# Nanobody edits against a Zooshikella ganghwensis DUF7674 protein

The target was a DUF7674 domain-containing protein from Zooshikella ganghwensis.

Target sequence: MSQSEFVYKLLSVCGGISSRWAGHLEFWEGEEAGHYNDMAVIVSYVVDSRVNNATDEFEVIFAIVEDAVNSSIRDTSELAIIGFLEGILLVGSHKGLTSKDFNDWLGVASNKSILELEQYFEGNT

Starting nanobody, numbered sequentially along the chain: QVQLVESGGGLVQAGGSLKVSCAASGRTFKILGMAWFRQAPGKEREFVSGISKSGNTFYADSVKGRFTISRDNTKNTVSLQMDSLKPEDTAVYYCAALVTNRGGRGRITVNLYWGQGTQVTVSS

Computed backbone of the complex, before any changes:
């Protein structure tokens, strides 16, 4: 699965993303945003959906993320881990969420990546 | 269990237009969205345009403003109107459907299913 396939799959299942996506396209008009900036829009949508308890799409969203984490294409697995999983942790933390707020939907590889990211964030205090 | 049939490819001069269409059949209620990808000789398959079940549309930067994806009234057919065609648009255009399945253990999968492709050739 390529990075562009991964981003398209997520956009397809984010039914309420259209206004955020239109604003994203307007901001980058005439320039290429890149997949990490595309993912930031998706992350913002997912975090706000969790805050509003609008989680009907999450089973499908996180299944797509799990496949990307397990992708043999390193750029894709890195986008899934650093772009999406780290993104929902960082953006979510500013809105009072933790990884536990996503536990019901995290696959095995996604959950392992989350635990590794949390250990890194906690640092060596 | 989902079959995709592309049509409408061909040869056109630069600056011209073509419309490609894709009809889905079989278990179409499992389709979450449809898209067009393309593959030029010696290049990897790349995303061109997509439309979600909710009607959201997406475009690759290289085709924005020139290509328009639409879904017909039956919702089982998507079309790509390609205007202001350039020689670099020459490729095999593949219809893709994003399909959800629930496996025997209740695990959900989300995969792209592909058509056979249709050739689009843009001459200078």
């Amino acid at each position: 699965m390529s990075q562009s396939e991964f981003v398209y799959k997520l956009l397809s299942v984010c039914g309420g993303i259209s206004s955020r996506w239109a604003g994203h396209l307007e901001f980058w008009e005439g320039e290429e945003a890149g997949h990490y900036n595309d993912m930031a829009v998706i992350v913002s949508y997912v975090v706000d959906s969790r805050v509003n308890n609008a989680t009907d799409e999450f089973e499908v969203i996180f299944a797509i993320v799990e496949d990307a984490v397990n992708s043999s294409i390193r750029d894709t697995s890195e986008l899934a881990i650093i772009g999406f999983l780290e993104g929902i942790l960082l953006v979510g933390s500013h809105k009072g969420l933790t990884s536990k707020d996503f536990n019901d939907w995290l696959g095995v590889a996604s959950n392992k990546s989350i635990l590794e990211l949390e250990q890194y964030f906690e640092g060596n205090t | 269990q989902v079959q995709l049939v592309e049509s409408g490819g061909g040869l056109v001069q630069a600056g011209g237009s073509l419309k490609v269409s894709c009809a889905a059949s079989g278990r179409t209620f499992k389709i979450l969205g449809m898209a067009w990808f393309r593959q030029a000789p010696g290049k990897e398959r790349e995303f061109v345009s997509g439309i979600s079940k909710s009607g959201n549309t997406f475009y690759a930067d290289s085709v924005k403003g020139r290509f328009t994806i639409s879904r017909d009234n039956t919702k089982n057919t998507v079309s790509l109107q390609m205007d202001s065609l350039k020689p670099e648009d020459t490729a095999v255009y593949y219809c893709a459907a994003l399909v959800t399945n629930r496996g025997g253990r209740g695990r959900i999968t989300v995969n792209l299913y592909w058509g056979q492709g249709t050739q689009v050739t843009v001459s200078s």

All structures, and all verdicts on whether binding rose, fell or held, were computed rather than measured.

Mutant 1. The edits p.Gly50Trp and p.Phe58Leu, both in CDR2, gave a large loss in predicted affinity. Gly50 had only grazed target Tyr8, whereas tryptophan packed against Tyr8 and Ser12 and hydrogen-bonded to the serine. Leu58 kept target Tyr8 but traded Leu11 and Trp21 for Val7. Binder Met34 and Ala35 lost their contacts with Tyr8, suggesting that the bulky indole crowded CDR1 away. Neither edit was kept.

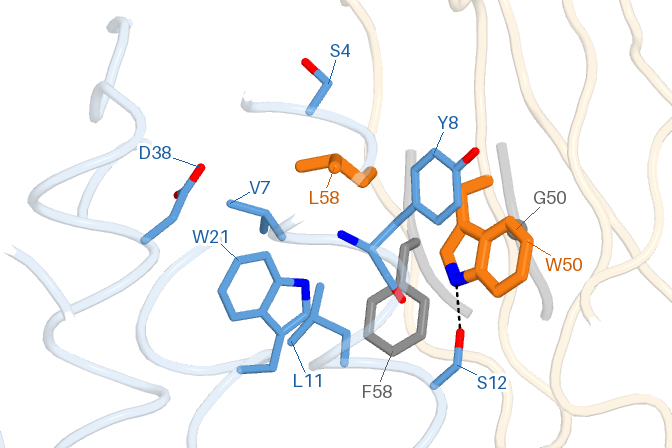
Edits p.Phe58Leu and p.Gly50Trp, with old side chains in gray, new ones in orange and target residues, including Tyr8, Ser12 and Trp21, in blue. Only one of the repeated predictions is pictured each time, with dashes for its possible hydrogen bonds; only those that persist from model to model count as bonds in the text.

Mutant 2. Binding was evaluated for p.Asn56Gly in CDR2 and p.Arg102His in CDR3, which together were predicted to hurt it. Asn56 had hydrogen-bonded to the backbone of target Gly15 and rested against Ser18, which glycine scarcely reached. Arg102 had formed a salt bridge with target Glu59, while the shorter, mostly neutral histidine found no lasting partner. Either lost polar contact could explain the decline, and both edits were dropped.

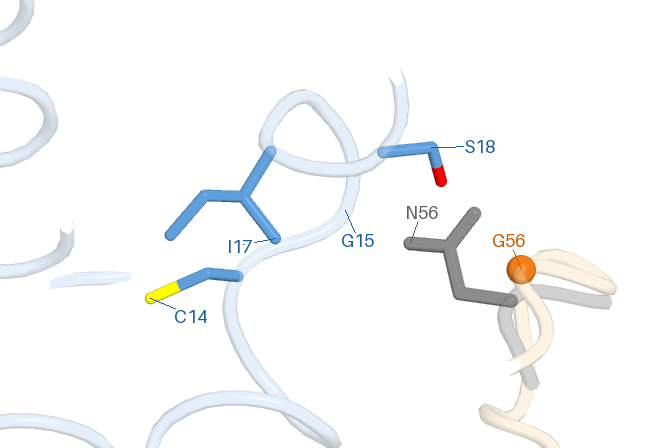
Edit p.Asn56Gly beside target Cys14, Gly15, Ile17 and Ser18.

Mutant 3. Carrying p.Ile51Thr and p.Ser52Thr in CDR2 and p.Ile108Tyr in CDR3, the binder was about level in predicted binding with the best design so far. In a shifted pose, Thr51 made a backbone hydrogen bond to target Tyr8, and Thr52 reached target Leu11 as well as Ser12. Tyr108 added a backbone hydrogen bond to target Glu59 and packing against Val60. Losses elsewhere, including binder Arg102's salt bridge, may have cancelled these gains. The starting design stayed.

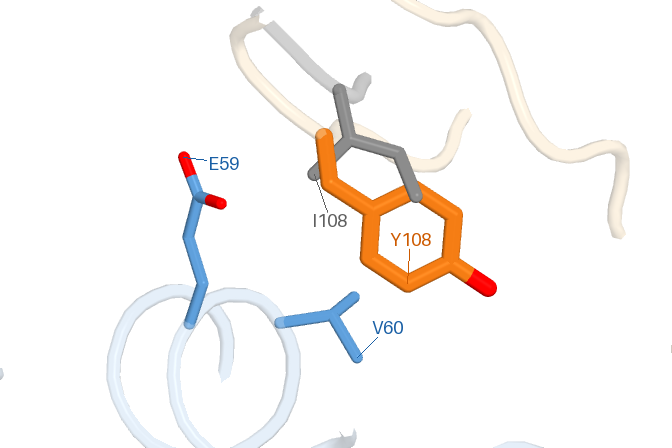
Edit p.Ile108Tyr near target Glu59 and Val60, with the old binder laid onto the new pose.

Mutant 4. With p.Phe29Ser in CDR1 and p.Thr57Ile in CDR2, the modelled hold on the target became tighter. Neither position touched the target consistently, before or after. Binder Asp61 was no longer close to target Glu32, possibly easing repulsion, but packing against target Val13 and Ser18 was also lost. The contacts did not clearly explain the gain. Both edits were carried forward.

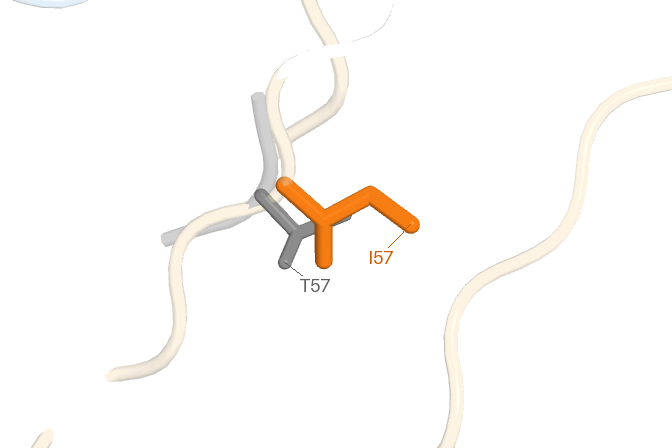
Edit p.Thr57Ile, with no target residue near enough to be drawn.

Mutant 5. Combining p.Gly33Lys, p.Phe58Val and p.Leu98Phe, one in each CDR, led to a steep fall in predicted affinity. Gly33 had lain at the edge of target Tyr8, Phe58 against target Leu11 and Trp21, and Leu98 against target Lys9. The mutant could not be placed reliably, so its contacts were unknown. A long lysine may not have fitted beside Tyr8, but no edit could be singled out, and all were discarded.

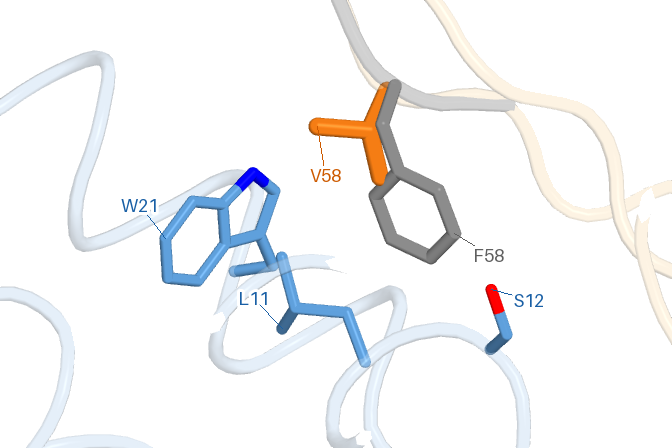
Edit p.Phe58Val near target Leu11, Ser12 and Trp21, with the mutant laid onto the earlier design's pose.

Mutant 6. The CDR3 pair p.Asn111Lys and p.Leu112Ser was evaluated and hurt predicted binding. Leu112 had lain across target Glu5, Tyr8 and Lys9, whereas serine offered only a hydrogen bond to Glu5. Asn111 had brushed target Lys9, but Lys111 made no stable contact, and binder Val110 lost its backbone hydrogen bond to Lys9. Reduced packing or a new positive charge near the target lysine may have been responsible. The pair was not kept.

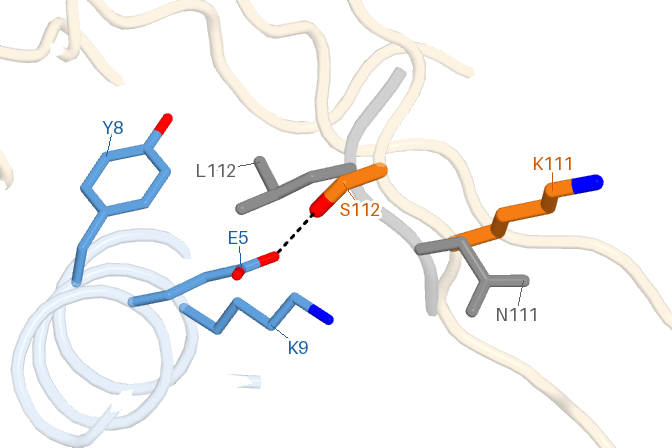
Edits p.Leu112Ser and p.Asn111Lys with target Glu5, Tyr8 and Lys9.

Mutant 7. Carrying p.Leu32Phe in CDR1, p.Gly50Tyr in CDR2 and p.Leu112Trp in CDR3, the binder was predicted to bind less well than the best design so far. Phe32 settled more firmly against target Val13 and Val60, and Tyr50 hydrogen-bonded to the backbone of target Ser12, but Trp112 gave up most of leucine's packing. As in mutant 1, binder Met34 and Ala35 lost target Tyr8, again suggesting that a ring at position 50 displaced CDR1. The edits were dropped.

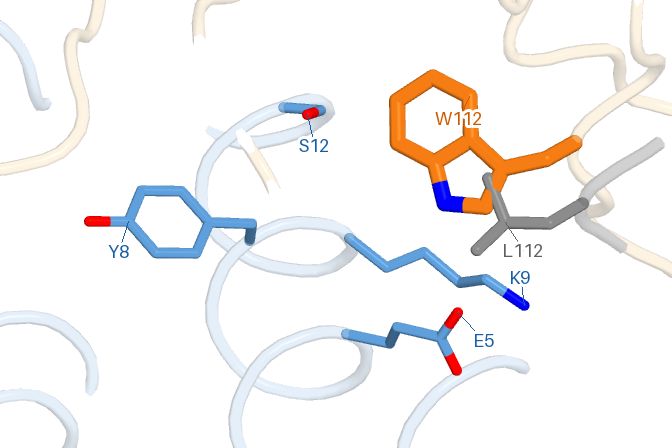
Edit p.Leu112Trp with target Glu5, Tyr8, Lys9 and Ser12.

Mutant 8. The edits were p.Phe58Leu in CDR2 and p.Thr100Val in CDR3, and their predicted effect was a tighter hold. The pose shifted, with Leu58 lying against target Ser4, Val7 and Tyr8 instead of Leu11 and Trp21. Thr100 had lacked a regular partner, while the similarly sized but nonpolar valine met target Val60. Binder Asn56 moved its hydrogen bond from target Gly15 to Ser18. Both edits were kept, though their contributions could not be separated. Leucine's presence here made Trp50 the likelier cause of the loss in mutant 1.

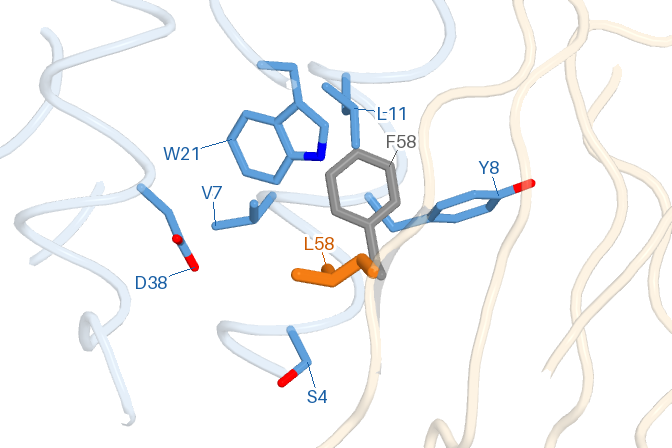
Edit p.Phe58Leu among target Ser4, Val7, Tyr8, Leu11 and Trp21, with the old binder laid onto the new pose.

Mutant 9. Pairing p.Leu32Pro in CDR1 with p.Ile108Val in CDR3 left predicted affinity near parity. Proline packed against target Ser12 and Val13, which leucine had only skimmed. Val108 retained target Glu59 and Ala63 and added Val60. A backbone hydrogen bond to target Tyr8 passed from binder Ile51 to Gly33. The extra packing brought no clear benefit, and the pair was not adopted.

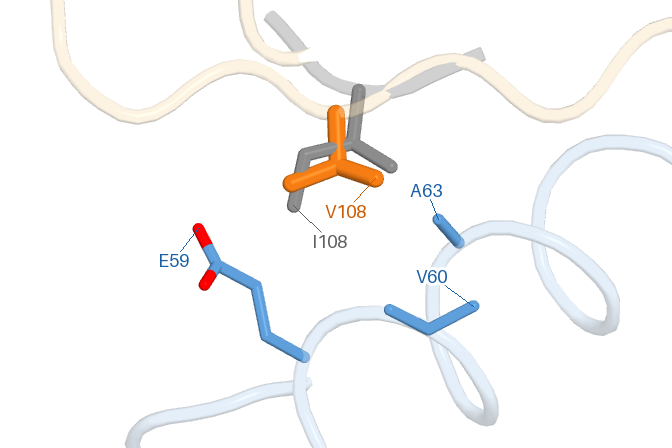
Edit p.Ile108Val with target Glu59, Val60 and Ala63.

Mutant 10. Binding was computed for p.Ser52His in CDR2 and p.Val100Ala in CDR3, which hurt it severely. Ser52 had rested on target Ser12; histidine also hydrogen-bonded to that residue's backbone and reached Val13 and Gly15. However, the pose shifted, and binder Met34 and Ile51 lost their backbone hydrogen bonds to target Tyr8. Ala100 lost target Val60. Too much bulk at position 52, too little at 100, or both could account for the result. Neither edit was retained.

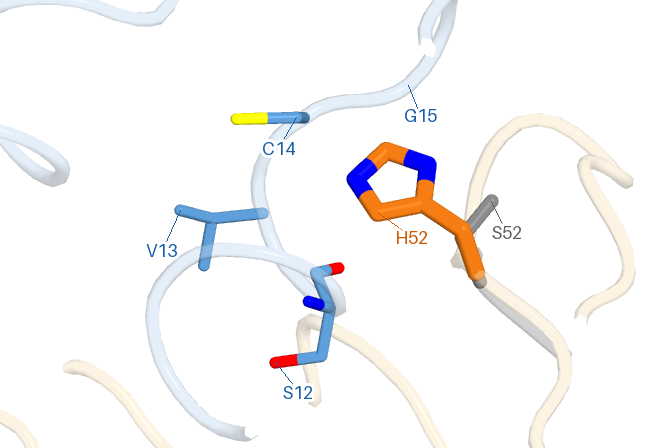
Edit p.Ser52His near target Ser12, Val13 and Gly15, with the old binder laid onto the new pose.

Mutant 11. With p.Val100Leu and p.Ile108Val in CDR3, the binder was essentially unchanged in expected binding relative to the best design so far. Leu100 touched target Val60 as valine had, while Val108 kept target Glu59 and exchanged Ala63 for Val60. This patch appeared to tolerate modest size differences among branched hydrophobic side chains. The edits were set aside.

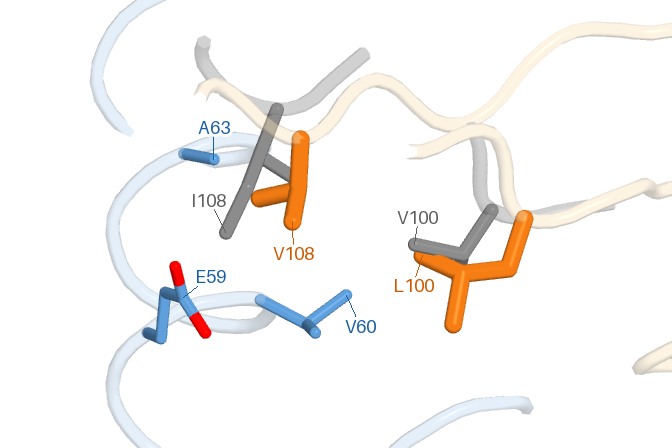
Edits p.Ile108Val and p.Val100Leu with target Glu59, Val60 and Ala63.

Mutant 12. The edits p.Leu32Pro, p.Ser54Val and p.Ile108Val made the modelled hold neither appreciably tighter nor looser. Pro32 and Val108 repeated their contacts from mutant 9. In CDR2, Val54 only brushed target Gly15 and Ser18, just as serine had, so its hydrophobic surface probably found little to cover. None of the three was carried forward.

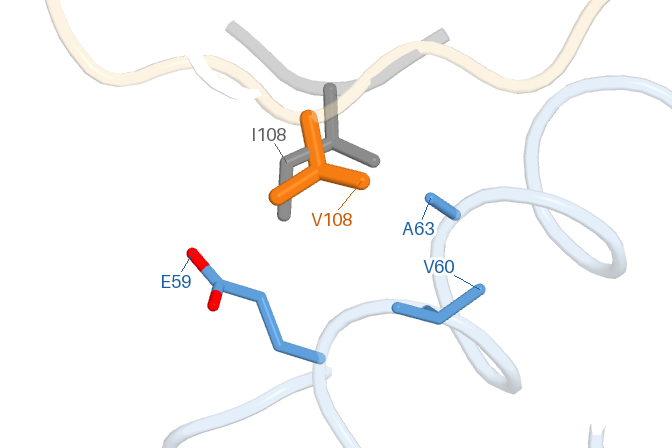
Edit p.Ile108Val beside target Glu59, Val60 and Ala63.

Mutant 13. Introducing p.Gly33Phe in CDR1 and p.Leu58Tyr in CDR2 produced a large loss of predicted affinity. Gly33 had lightly touched target Tyr8 and Ser12, and Leu58 had covered target Ser4, Val7 and Tyr8. No trustworthy pose emerged to show the new contacts. Mutant 5 had also replaced Gly33 with a large residue and fared similarly, hinting at limited room there, although position 58 changed both times. Both edits were discarded.

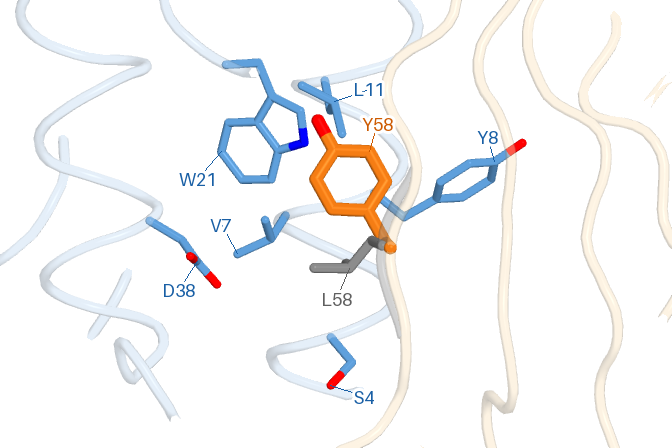
Edit p.Leu58Tyr near target Ser4, Val7, Tyr8 and Trp21, with the mutant laid onto the earlier design's pose.

Mutant 14. Binding was evaluated for p.Leu32Pro, p.Asn101Thr and p.Ile108Val, which were predicted neither to help nor to hurt it much. Pro32 again gained packing against target Ser12 and Val13, and Val108 against target Val60. Position 101 in CDR3 made no persistent contact as asparagine or threonine, consistent with its apparent lack of effect. The best design so far stood.

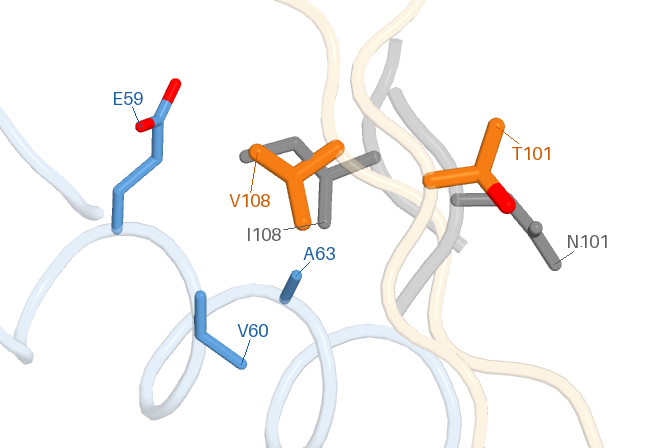
Edits p.Ile108Val and p.Asn101Thr with target Glu59, Val60 and Ala63.

Mutant 15. Carrying p.Leu32Pro in CDR1 with p.Gly104Ser and p.Leu112Asp in CDR3, the binder improved in predicted binding over the best design so far. Pro32 made its familiar contacts with target Ser12 and Val13, and position 104 had no steady partner either way. Leu112 had by now packed only against target Glu5; aspartate formed a salt bridge with target Lys9, despite lying near Glu5's like charge. Since earlier Pro32 mutants had been neutral, the bridge was a plausible source of the gain, though it was not tested alone. All three edits were kept.

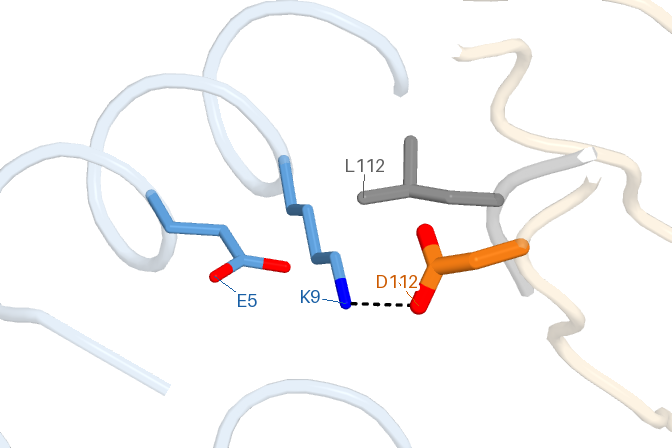
Edit p.Leu112Asp with target Glu5 and Lys9.

Mutant 15 was the best design overall, with predicted binding far better than that of the start and a confidently modelled interface. It carried p.Phe29Ser, p.Leu32Pro, p.Thr57Ile, p.Phe58Leu, p.Thr100Val, p.Gly104Ser and p.Leu112Asp.

Final sequence: QVQLVESGGGLVQAGGSLKVSCAASGRTSKIPGMAWFRQAPGKEREFVSGISKSGNILYADSVKGRFTISRDNTKNTVSLQMDSLKPEDTAVYYCAALVVNRGSRGRITVNDYWGQGTQVTVSS

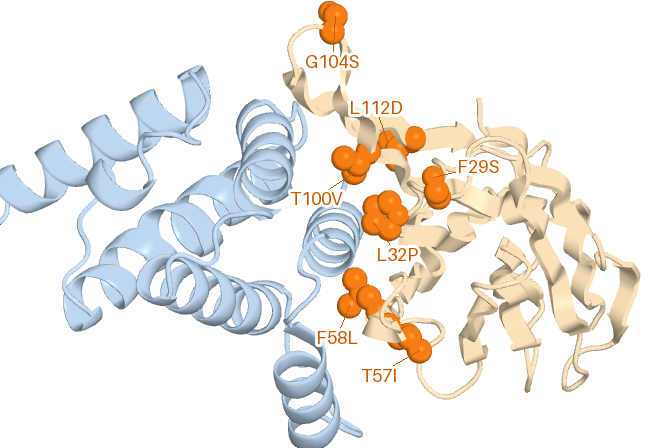
The whole final complex, with the target in pale blue, the binder in pale orange and side chains that differ from the start as orange spheres.

The predictions favored a close fit around the target helix bearing Tyr8. That tyrosine took backbone hydrogen bonds from binder Gly33 and Met34 and packing from Ala35, Phe47 and Leu58. Along the same helix, aromatic Phe37 met target Glu5, Leu98 met target Lys9, and compact Pro32 and Ser52 covered target Ser12. Branched hydrophobic residues at binder positions 100, 108 and 110 suited the patch around target Val60 and Ile64. The favored polar pairings were binder Asn56 with target Ser18, basic Arg102 with target Glu59, and acidic Asp112 with target Lys9.

The predictions disfavored mutants with bulky residues at binder positions 33, 50 or 52, alanine at 100, serine or tryptophan at 112, or the joint loss of Asn56 and Arg102, though each of these lessons came from combined edits. Above all, they favored preserving the backbone's grip on target Tyr8 over gaining side-chain contacts at its expense.